Interviewer: How does a small helical protein grip a surface where charged side chains lie beside greasy patches? That is the problem posed by this winged helix-turn-helix transcriptional regulator from Comamonadaceae, and our binder is a 91-residue minibinder.

The target sequence, possibly a single domain: MPTQQPLDKRINYRLNLIAHGWSAVVAAKMRGKYRLNAAAMKILSVIAHYQPISPSELGTRTATDSPKIARAVGTLVDQGLVERLPDPHDGRRAVLSVTPKGARIHADIDDLANTMQAKITSELTEAERKSLYAILDKLEAGVHRQLRG

The starting binder: SIFTASAIFLYQEYLAHKQQLEAAIANDNSPAAERTKRLIRRLMAILRELIRRGERGEENDNSTEEDDFEDERLAEEAFKLHYEIREFFKQ

This is the structural model for those sequences.
């Protein structure tokens, strides 16, 4: 009988791998449906919430550098999900907004994310789900205490 | 890509524990053990490829949309392989 592998002992490693695997599952579903990568989906969502928004502010809110912003925005514009409009107060600058198609796809992305969360967590009992949030809260507090020290 | 840090992390963990993993299945001749050995080799190759692709993209600072999709595909496969390997060792 194989023993427990060493990789299971580190909680932070397990959380990181779960988080990245979860992201990979969502990205795979979106790649199959809309041909949008994870970066483009994130950028679309931020534009949808804060529109009209400049590329500079978008970079700040997403902690994403200018070349990656430009590429994601280019993809979204090329697919008709986002439009560039001149800033009404400075015609040399642009602001970004979602199109009606972009708004529909953003809503569908949210629905898919909710569905995937329900599926990934489906084997948790109600008690386990409540305990999980309590455990996560304690871990976040523990990290915060170490950052102060 | 966003998967580069995870690939480096997971590759280093597998490399650091290589001897223990190999010893754990050294005398297991079952088809499941043989499959798991192949999965480990395949996972290590995928992780090296993700790391290499991350270094190339950083060097050029102009990764493409197709590069992003390929990174996502490789990351999906890596997670599936890692999960299957862990399940074998849990039994």
């Amino acid at each position: 009988m194989p023993t427990q592998q060493p990789l299971d002992k580190r909680i932070n490693y397990r959380l990181n791998l779960i988080a990245h695997g979860w992201s990979a599952v969502v990205a795979a579903k979106m790649r199959g449906k809309y041909r949008l990568n994870a970066a483009a989906m994130k950028i679309l969502s931020v534009i949808a919430h804060y529109q009209p928004i400049s590329p500079s502010e978008l970079g700040t809110r997403t902690a994403t550098d200018s070349p990656k912003i430009a590429r994601a925005v280019g993809t979204l514009v090329d697919q008709g999900l986002v439009e560039r409009l001149p800033d009404p107060h400075d015609g040399r600058r642009a602001v970004l907004s979602v199109t009606p198609k972009g708004a529909r796809i953003h809503a569908d992305i949210d629905d898919l994310a909710n569905t995937m969360q329900a599926k990934i967590t489906s084997e948790l009992t109600e008690a386990e789900r409540k305990s999980l949030y309590a455990i996560l809260d304690k871990l976040e507090a523990g990290v915060h205490r170490q950052l102060r020290g | 890509s966003i998967f580069t840090a995870s690939a480096i992390f997971l590759y280093q963990e597998y490399l650091a524990h290589k001897q223990q993993l190999e010893a754990a299945i050294a005398n297991d001749n079952s088809p499941a053990a043989e499959r798991t050995k192949r999965l480990i080799r395949r996972l290590m190759a995928i992780l090296r490829e993700l790391i290499r692709r991350g270094e190339r993209g950083e060097e050029n600072d102009n990764s493409t949309e197709e590069d992003d999709f390929e990174d996502e595909r490789l990351a999906e496969e890596a997670f599936k392989l890692h999960y299957e390997i862990r399940e074998f060792f849990k039994q």

Designer: It has to pair charges and cover apolar surface without crowding either. Every structure and outcome here is computed by a model, not measured in an assay. We compare each design with the parent, the best design so far, and replacements are always in the binder.

Interviewer: Take E to D at position 72, in helix 3. E72 forms a salt bridge with target R31, lies against A27 and N37, and hydrogen-bonds to the A38 backbone. Would this compromise the hold?

Designer: Unlikely; the predicted hold is about the same, so the parent stays. D72 keeps only the backbone bond, and binder D68 loses its hydrogen bond to target N37. New salt bridges from binder D68 and D71 to target K68 may compensate.

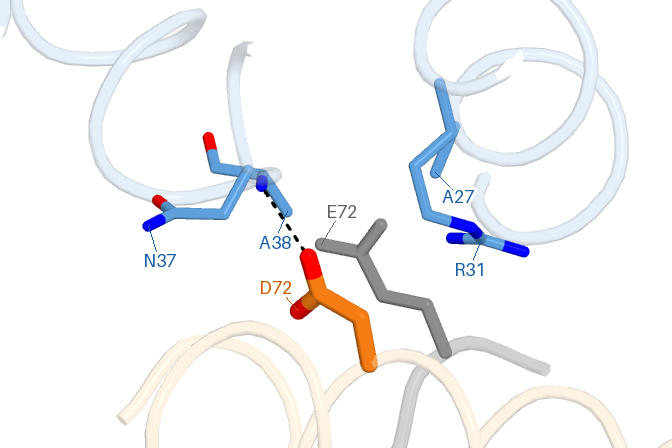
E to D at position 72 near target A27, R31, N37 and A38, with the old side chain gray, the new one orange and target residues blue. Here and below, any dashes link polar atoms that lie close in one sampled model; the text follows the consensus of the predictions, so the two can differ.

Interviewer: Consider S to N at position 63 with F to M at 69. S63, in a loop, hydrogen-bonds to target R71, while F69, in helix 3, rests against target R31, R35, L36 and N37. Would this beat the parent?

Designer: Probably not; it is predicted to fall short. The model cannot place it reliably, so its contacts are unknown. Flexible methionine may fill that site less well than a flat ring, but either replacement could be responsible.

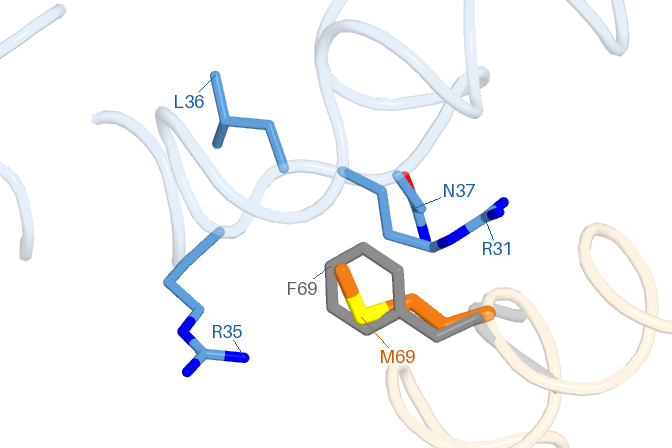
F to M at position 69, beside target R31, R35, L36 and N37.

Interviewer: What about I to N at position 85 with Q to W at 91? I85, in helix 3, has no steady target contact, and terminal Q91 only grazes target M1 and P2. Is the interface damaged?

Designer: Yes, predicted binding suffers, and no trustworthy pose emerges to explain it. Asparagine suits helices poorly and might loosen the binder's own fold, though the tryptophan could also be the cause.

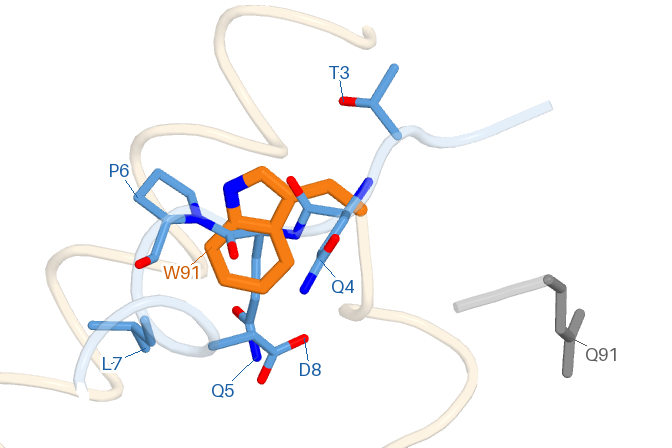
Q to W at position 91, laid onto the earlier design's pose, with target residues T3 through D8.

Interviewer: L21, in helix 1, just brushes target Q5. Should L to E at position 21 go into an affinity-maturation round?

Designer: It is optional; predicted binding seems unaffected, and we keep the parent. The pose is uncertain, but the result fits a position at the fringe of the interface.

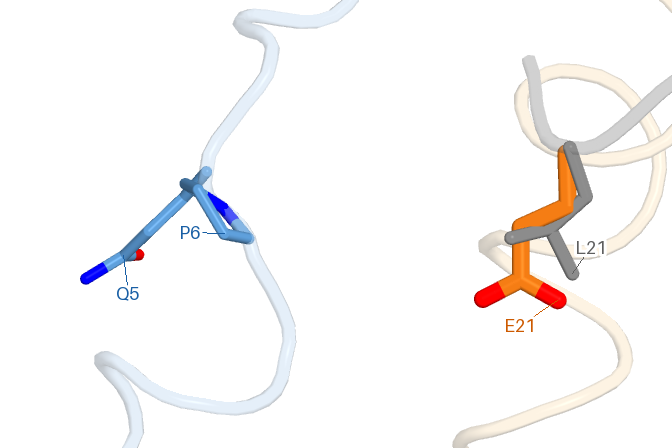
L to E at position 21, near target Q5 and P6.

Interviewer: I'm thinking about E to W at position 65 with D to R at 68, both in helix 3. E65 skims target R35, N37, R71, T75 and Q79. D68 hydrogen-bonds to target N37 and pairs with R71. Worth it?

Designer: Probably not; binding is predicted to fall. There is no dependable pose, but removing two acids and adding a positive charge near target R71 plausibly trades attraction for repulsion.

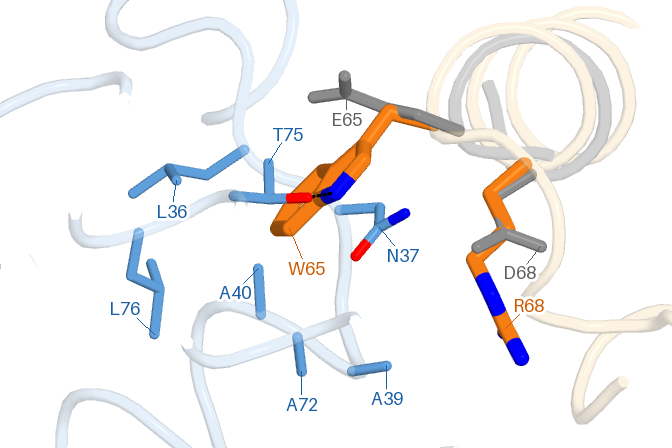
E to W at position 65 and D to R at 68, with target L36, N37, A39, A40, A72, T75 and L76.

Interviewer: Can D to Y at position 68 with F to M at 69 be regarded as beneficial? The old residues both touch target N37, with D68 also reaching R71 and F69 covering R31, R35 and L36.

Designer: No, the prediction is that it is detrimental, and the binder's placement is unresolved. Tyrosine cannot make the salt bridge and methionine lacks the ring, so either loss might matter.

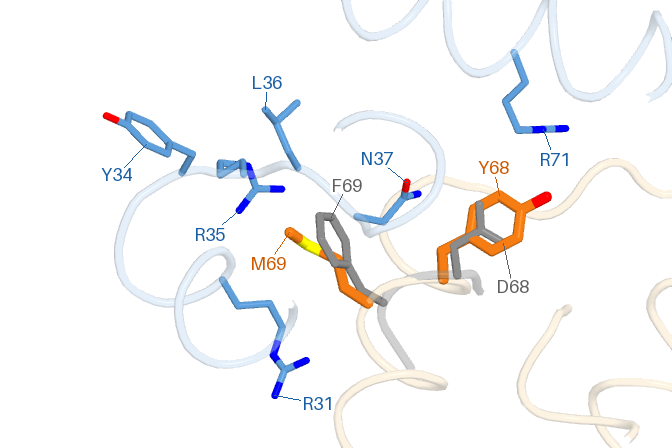
D to Y at position 68 and F to M at 69, among target R31, Y34, R35, L36, N37 and R71.

Interviewer: Suppose we combine L to N at position 21, which grazes target Q5, with E to Y at 72, which contacts target A27, R31, N37 and A38. Would that weaken the hold?

Designer: Yes, the modelled hold weakens, with no reliable pose. Since 21 tolerates glutamate and 72 tolerates aspartate, I suspect the bulky, uncharged ring at 72, although it isn't tested alone.

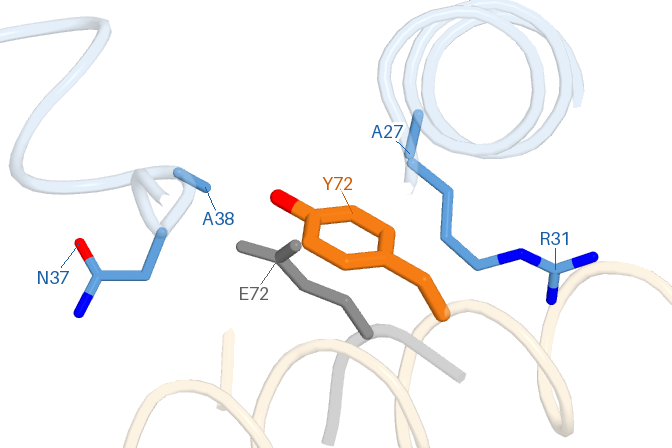
E to Y at position 72, near target A27, R31, N37 and A38.

Interviewer: Take E to D at position 65 with E to Y at 76, also in helix 3. E65 only skims the area around target R71 and T75, while E76 has a salt bridge to target R31. Would this variant outdo the parent?

Designer: Most likely, yes; predicted binding improves, and it becomes the parent. Binder D65 pairs with target R71 and hydrogen-bonds to T75, while Y76 lies against target V25 and A28. Binder F3 and F79 also pick up target A24 and H20, respectively. The shorter acid seems better placed and the ring covers apolar surface, but I cannot divide the credit.

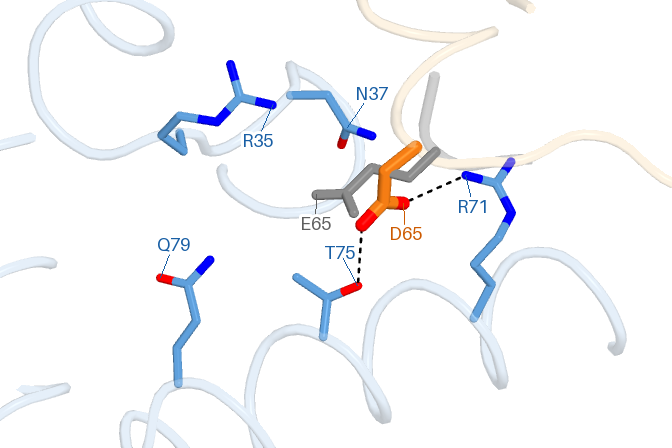
E to D at position 65, with target R35, N37, R71, T75 and Q79.

Interviewer: L10, in helix 1, leans on target L17. Does L to F at position 10 harm the interface?

Designer: Yes, binding is expected to suffer. F10 touches more of the target, spanning Y13, N16, L17 and H20, but binder S6 loses a hydrogen bond to H20 and F79 loses contact with it. In this pose, the ring may gain its room at its neighbors' expense.

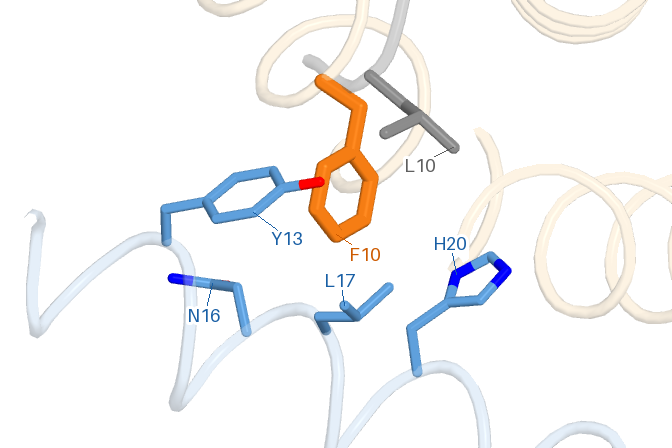
L to F at position 10, beside target Y13, N16, L17 and H20.

Interviewer: H82, in helix 3, makes only glancing contact with target Y13 and L17. Does H to Y at position 82 belong in a maturation round?

Designer: It is optional; predicted binding is about level, so H82 stays. Y82 settles against target L17, but that contact apparently adds little.

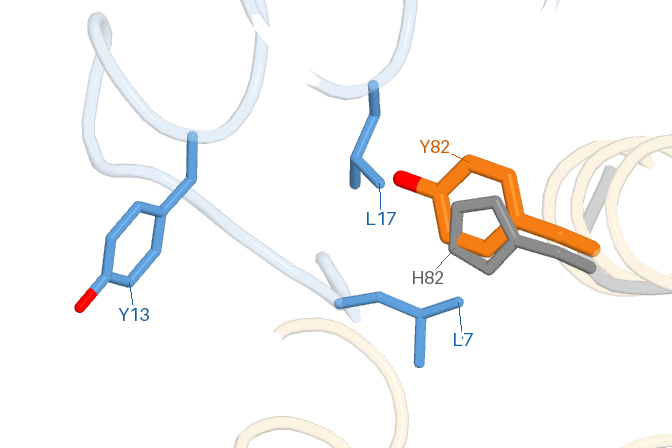
H to Y at position 82, near target L7, Y13 and L17.

Interviewer: How about Y to F at position 14 with K to A at 18? Both are in helix 1, and neither touches the target steadily in this parent. Worth it?

Designer: Probably, yes. A large gain in binding is predicted, making this the new parent. The pose shifts: F14 meets target L17, binder L10 reaches target H20, and binder H17 stacks against and hydrogen-bonds to target Y13. Binder F3, S6 and F9 give up contacts, and A18 still has no steady partner. Shedding a hydroxyl and a long charged side chain may let the helix seat better, though neither replacement is isolated.

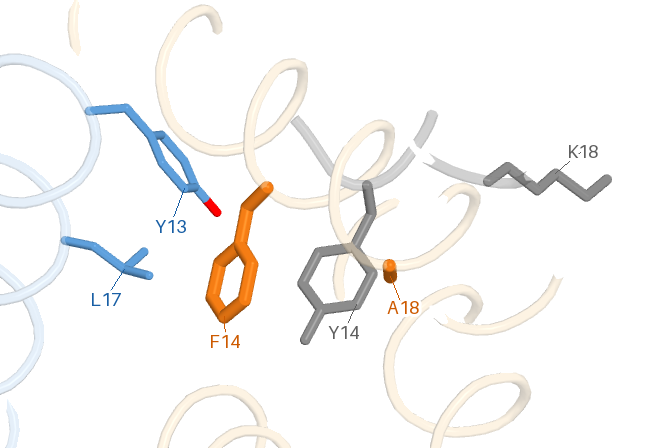
Y to F at position 14 and K to A at 18, with the old binder laid onto the new pose near target Y13 and L17.

Interviewer: F69 still rests against target R31, R35, L36 and N37. Is F to W at position 69 beneficial?

Designer: No, it is predicted to be detrimental. W69 touches the same residues, while binder D68 loses some contact with target N37. The contacts explain little, but the larger ring may crowd a site that phenylalanine already fills.

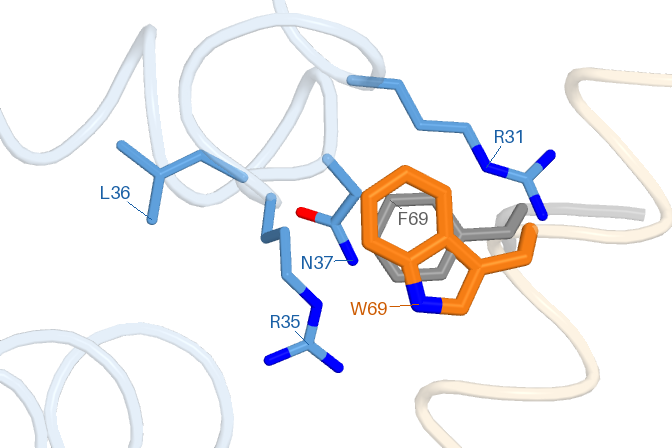
F to W at position 69, against target R31, R35, L36 and N37.

Interviewer: In the current parent, L10 touches target N16 and H20. Would L to F at position 10 loosen the hold here?

Designer: Unlikely; the predicted hold tightens, and we carry it forward. F10 keeps both contacts and adds target L17, while binder E72 regains its salt bridge with target R31. The shifted pose probably accommodates the ring, and the S6 hydrogen bond that it disrupted before is already gone. A replacement's value depends on its surroundings.

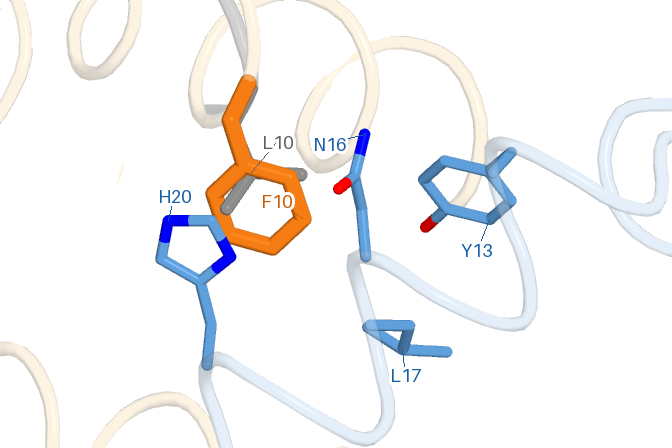
L to F at position 10, with target Y13, N16, L17 and H20.

Interviewer: Consider E to Q at position 13 with D to Y at 68. E13, in helix 1, lies against target Y13, and D68 engages target N37 and R71. Would this bind better than the parent?

Designer: Probably not; the model puts it behind. Q13 keeps its contact, but Y68 merely rests against N37. Binder S63, T64 and D65 also lose their bonds to target R71. That suggests D68 supports a whole polar network, though Q13 may contribute to the decline.

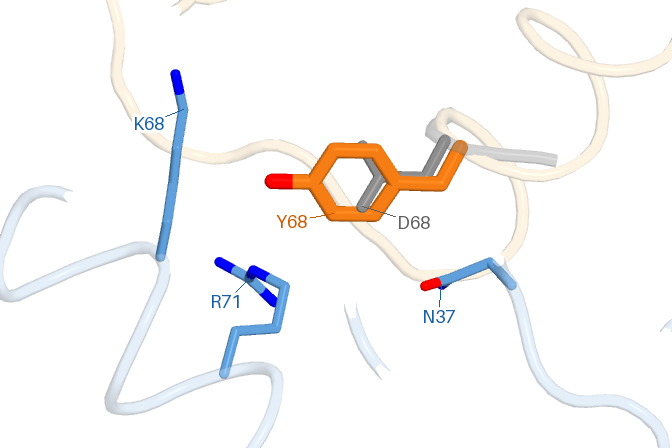
D to Y at position 68, near target N37, K68 and R71.

Interviewer: What of A to T at position 16 with F to I at 69? A16, in helix 1, hardly reaches target L7, and F69 covers target R31 and R35 through N37. Is there damage?

Designer: Yes, modelled binding declines. T16 makes firmer contact with L7, but I69 retains only R31, and binder T64 loses its backbone bond to target R71. The branched side chain probably cannot cover what the ring does, although the threonine's effect is not separable.

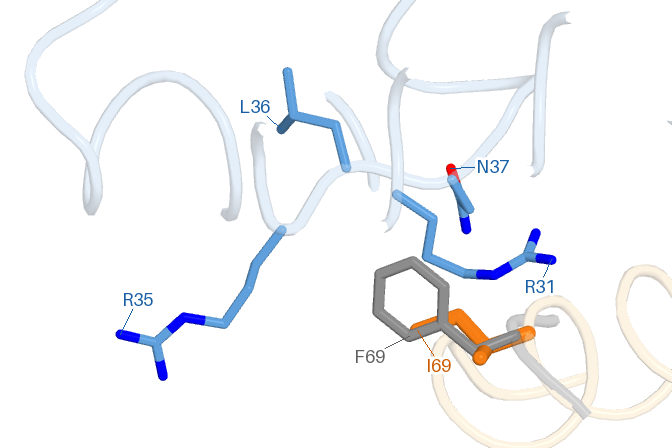
F to I at position 69, beside target R31, R35, L36 and N37.

Interviewer: Should H to R at position 17 with E to Q at 72 go into maturation? H17, in helix 1, touches target L7 and hydrogen-bonds to Y13. E72 engages target R31, N37 and the A38 backbone.

Designer: No; it is predicted to undermine binding severely. R17 finds a salt bridge with target D8 but abandons L7 and Y13, and Q72 touches only target A27. Binder S1, F3 and Q20 lose contacts too. One new charge pair seemingly cannot repay disruption on both helices.

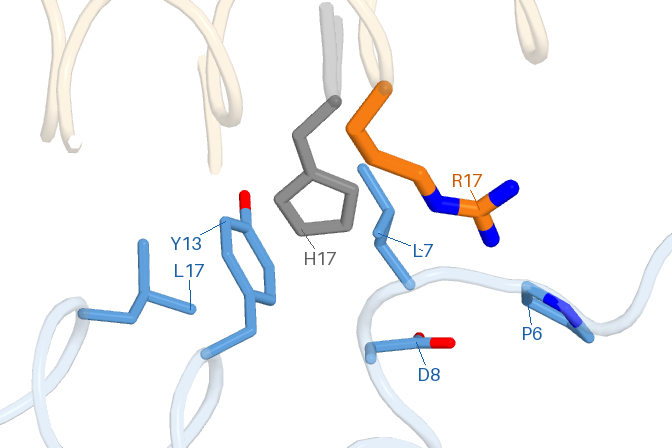
H to R at position 17, with target P6, L7, D8, Y13 and L17.

Interviewer: Now E to Q at position 72 with F to E at 79. E72 has those same partners, and F79, in helix 3, covers target L17, H20 and G21. Is that worthwhile?

Designer: Probably not; predicted binding falls steeply. Q72 touches target A27 and N37 but lacks the salt bridge and backbone bond. E79 hydrogen-bonds to H20 yet leaves L17, and binder Y76 slips off target V25. A charge probably suits this largely apolar patch poorly, but Q72 appears in both steep declines and may share the blame.

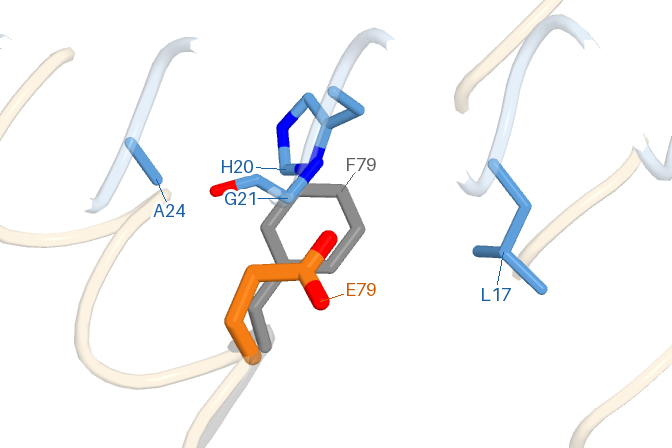
E to Q at 72 is paired with the replacement drawn here, F to E at position 79, near target L17, H20, G21 and A24.

Interviewer: Take F to L at position 14 with Y to A at 76. F14 rests on target L17, and Y76 on target V25 and A28. Does that help engagement?

Designer: No, it is predicted to be strongly detrimental. L14 only grazes target Y13 and L17, A76 scarcely reaches target A24, and binder F3 and Q20 lose contacts. Both smaller side chains likely leave apolar surface uncovered, in shares I cannot separate.

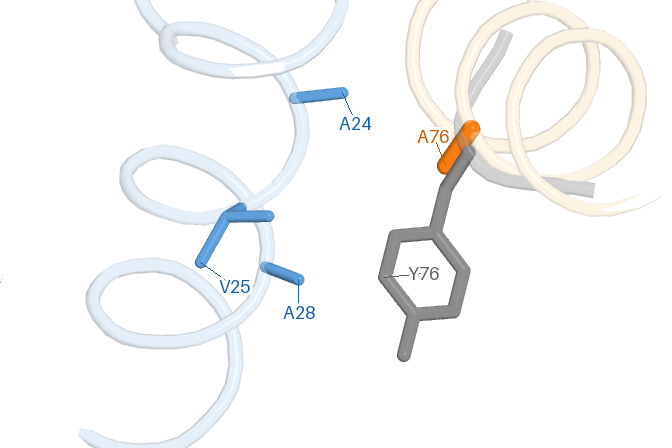
Y to A at position 76, near target A24, V25 and A28.

Interviewer: Which design comes out best overall?

Designer: The one carrying F10, F14, A18, D65 and Y76. It is predicted to bind far better than the start, with a confidently modelled interface.

Its sequence is: SIFTASAIFFYQEFLAHAQQLEAAIANDNSPAAERTKRLIRRLMAILRELIRRGERGEENDNSTDEDDFEDERLAYEAFKLHYEIREFFKQ

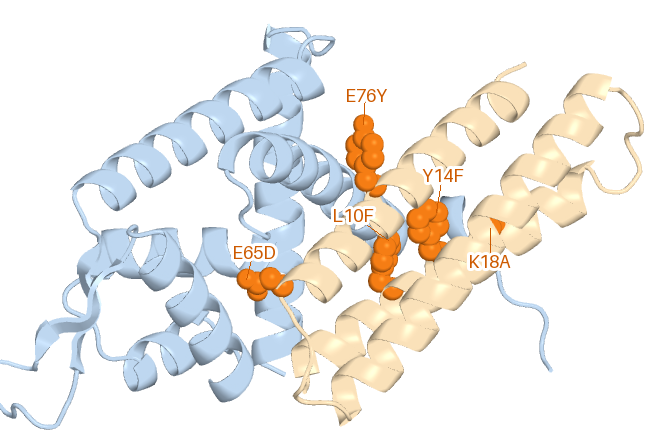
The final complex, with the target pale blue, the binder pale orange and side chains that differ from the start as orange spheres.

Interviewer: So what does this target want from a binder?

Designer: The predictions favor aromatic cover next to a group of acids. Binder F10, F14 and F79 gather around target L17, binder Y76 covers target V25 and A28, and binder H17 meets target L7 and Y13. Position 69 does best with phenylalanine, against target R31 and R35 through N37. Short acids at binder 65 and 68, helped by the loop at 63 and 64, hold target R71 and N37. An acid at binder 72 bonds to the target's A38 backbone and, as glutamate, reaches R31.

The predictions disfavor tryptophan at 69. They also disfavor designs that remove the acids at 68 or 72, shrink the rings, or put a charge at 17 or 79, though that evidence comes from paired replacements. Positions 21 and 82 seem to offer little. More contacts alone are no guide: phenylalanine at 10 is favored only once the pose has shifted.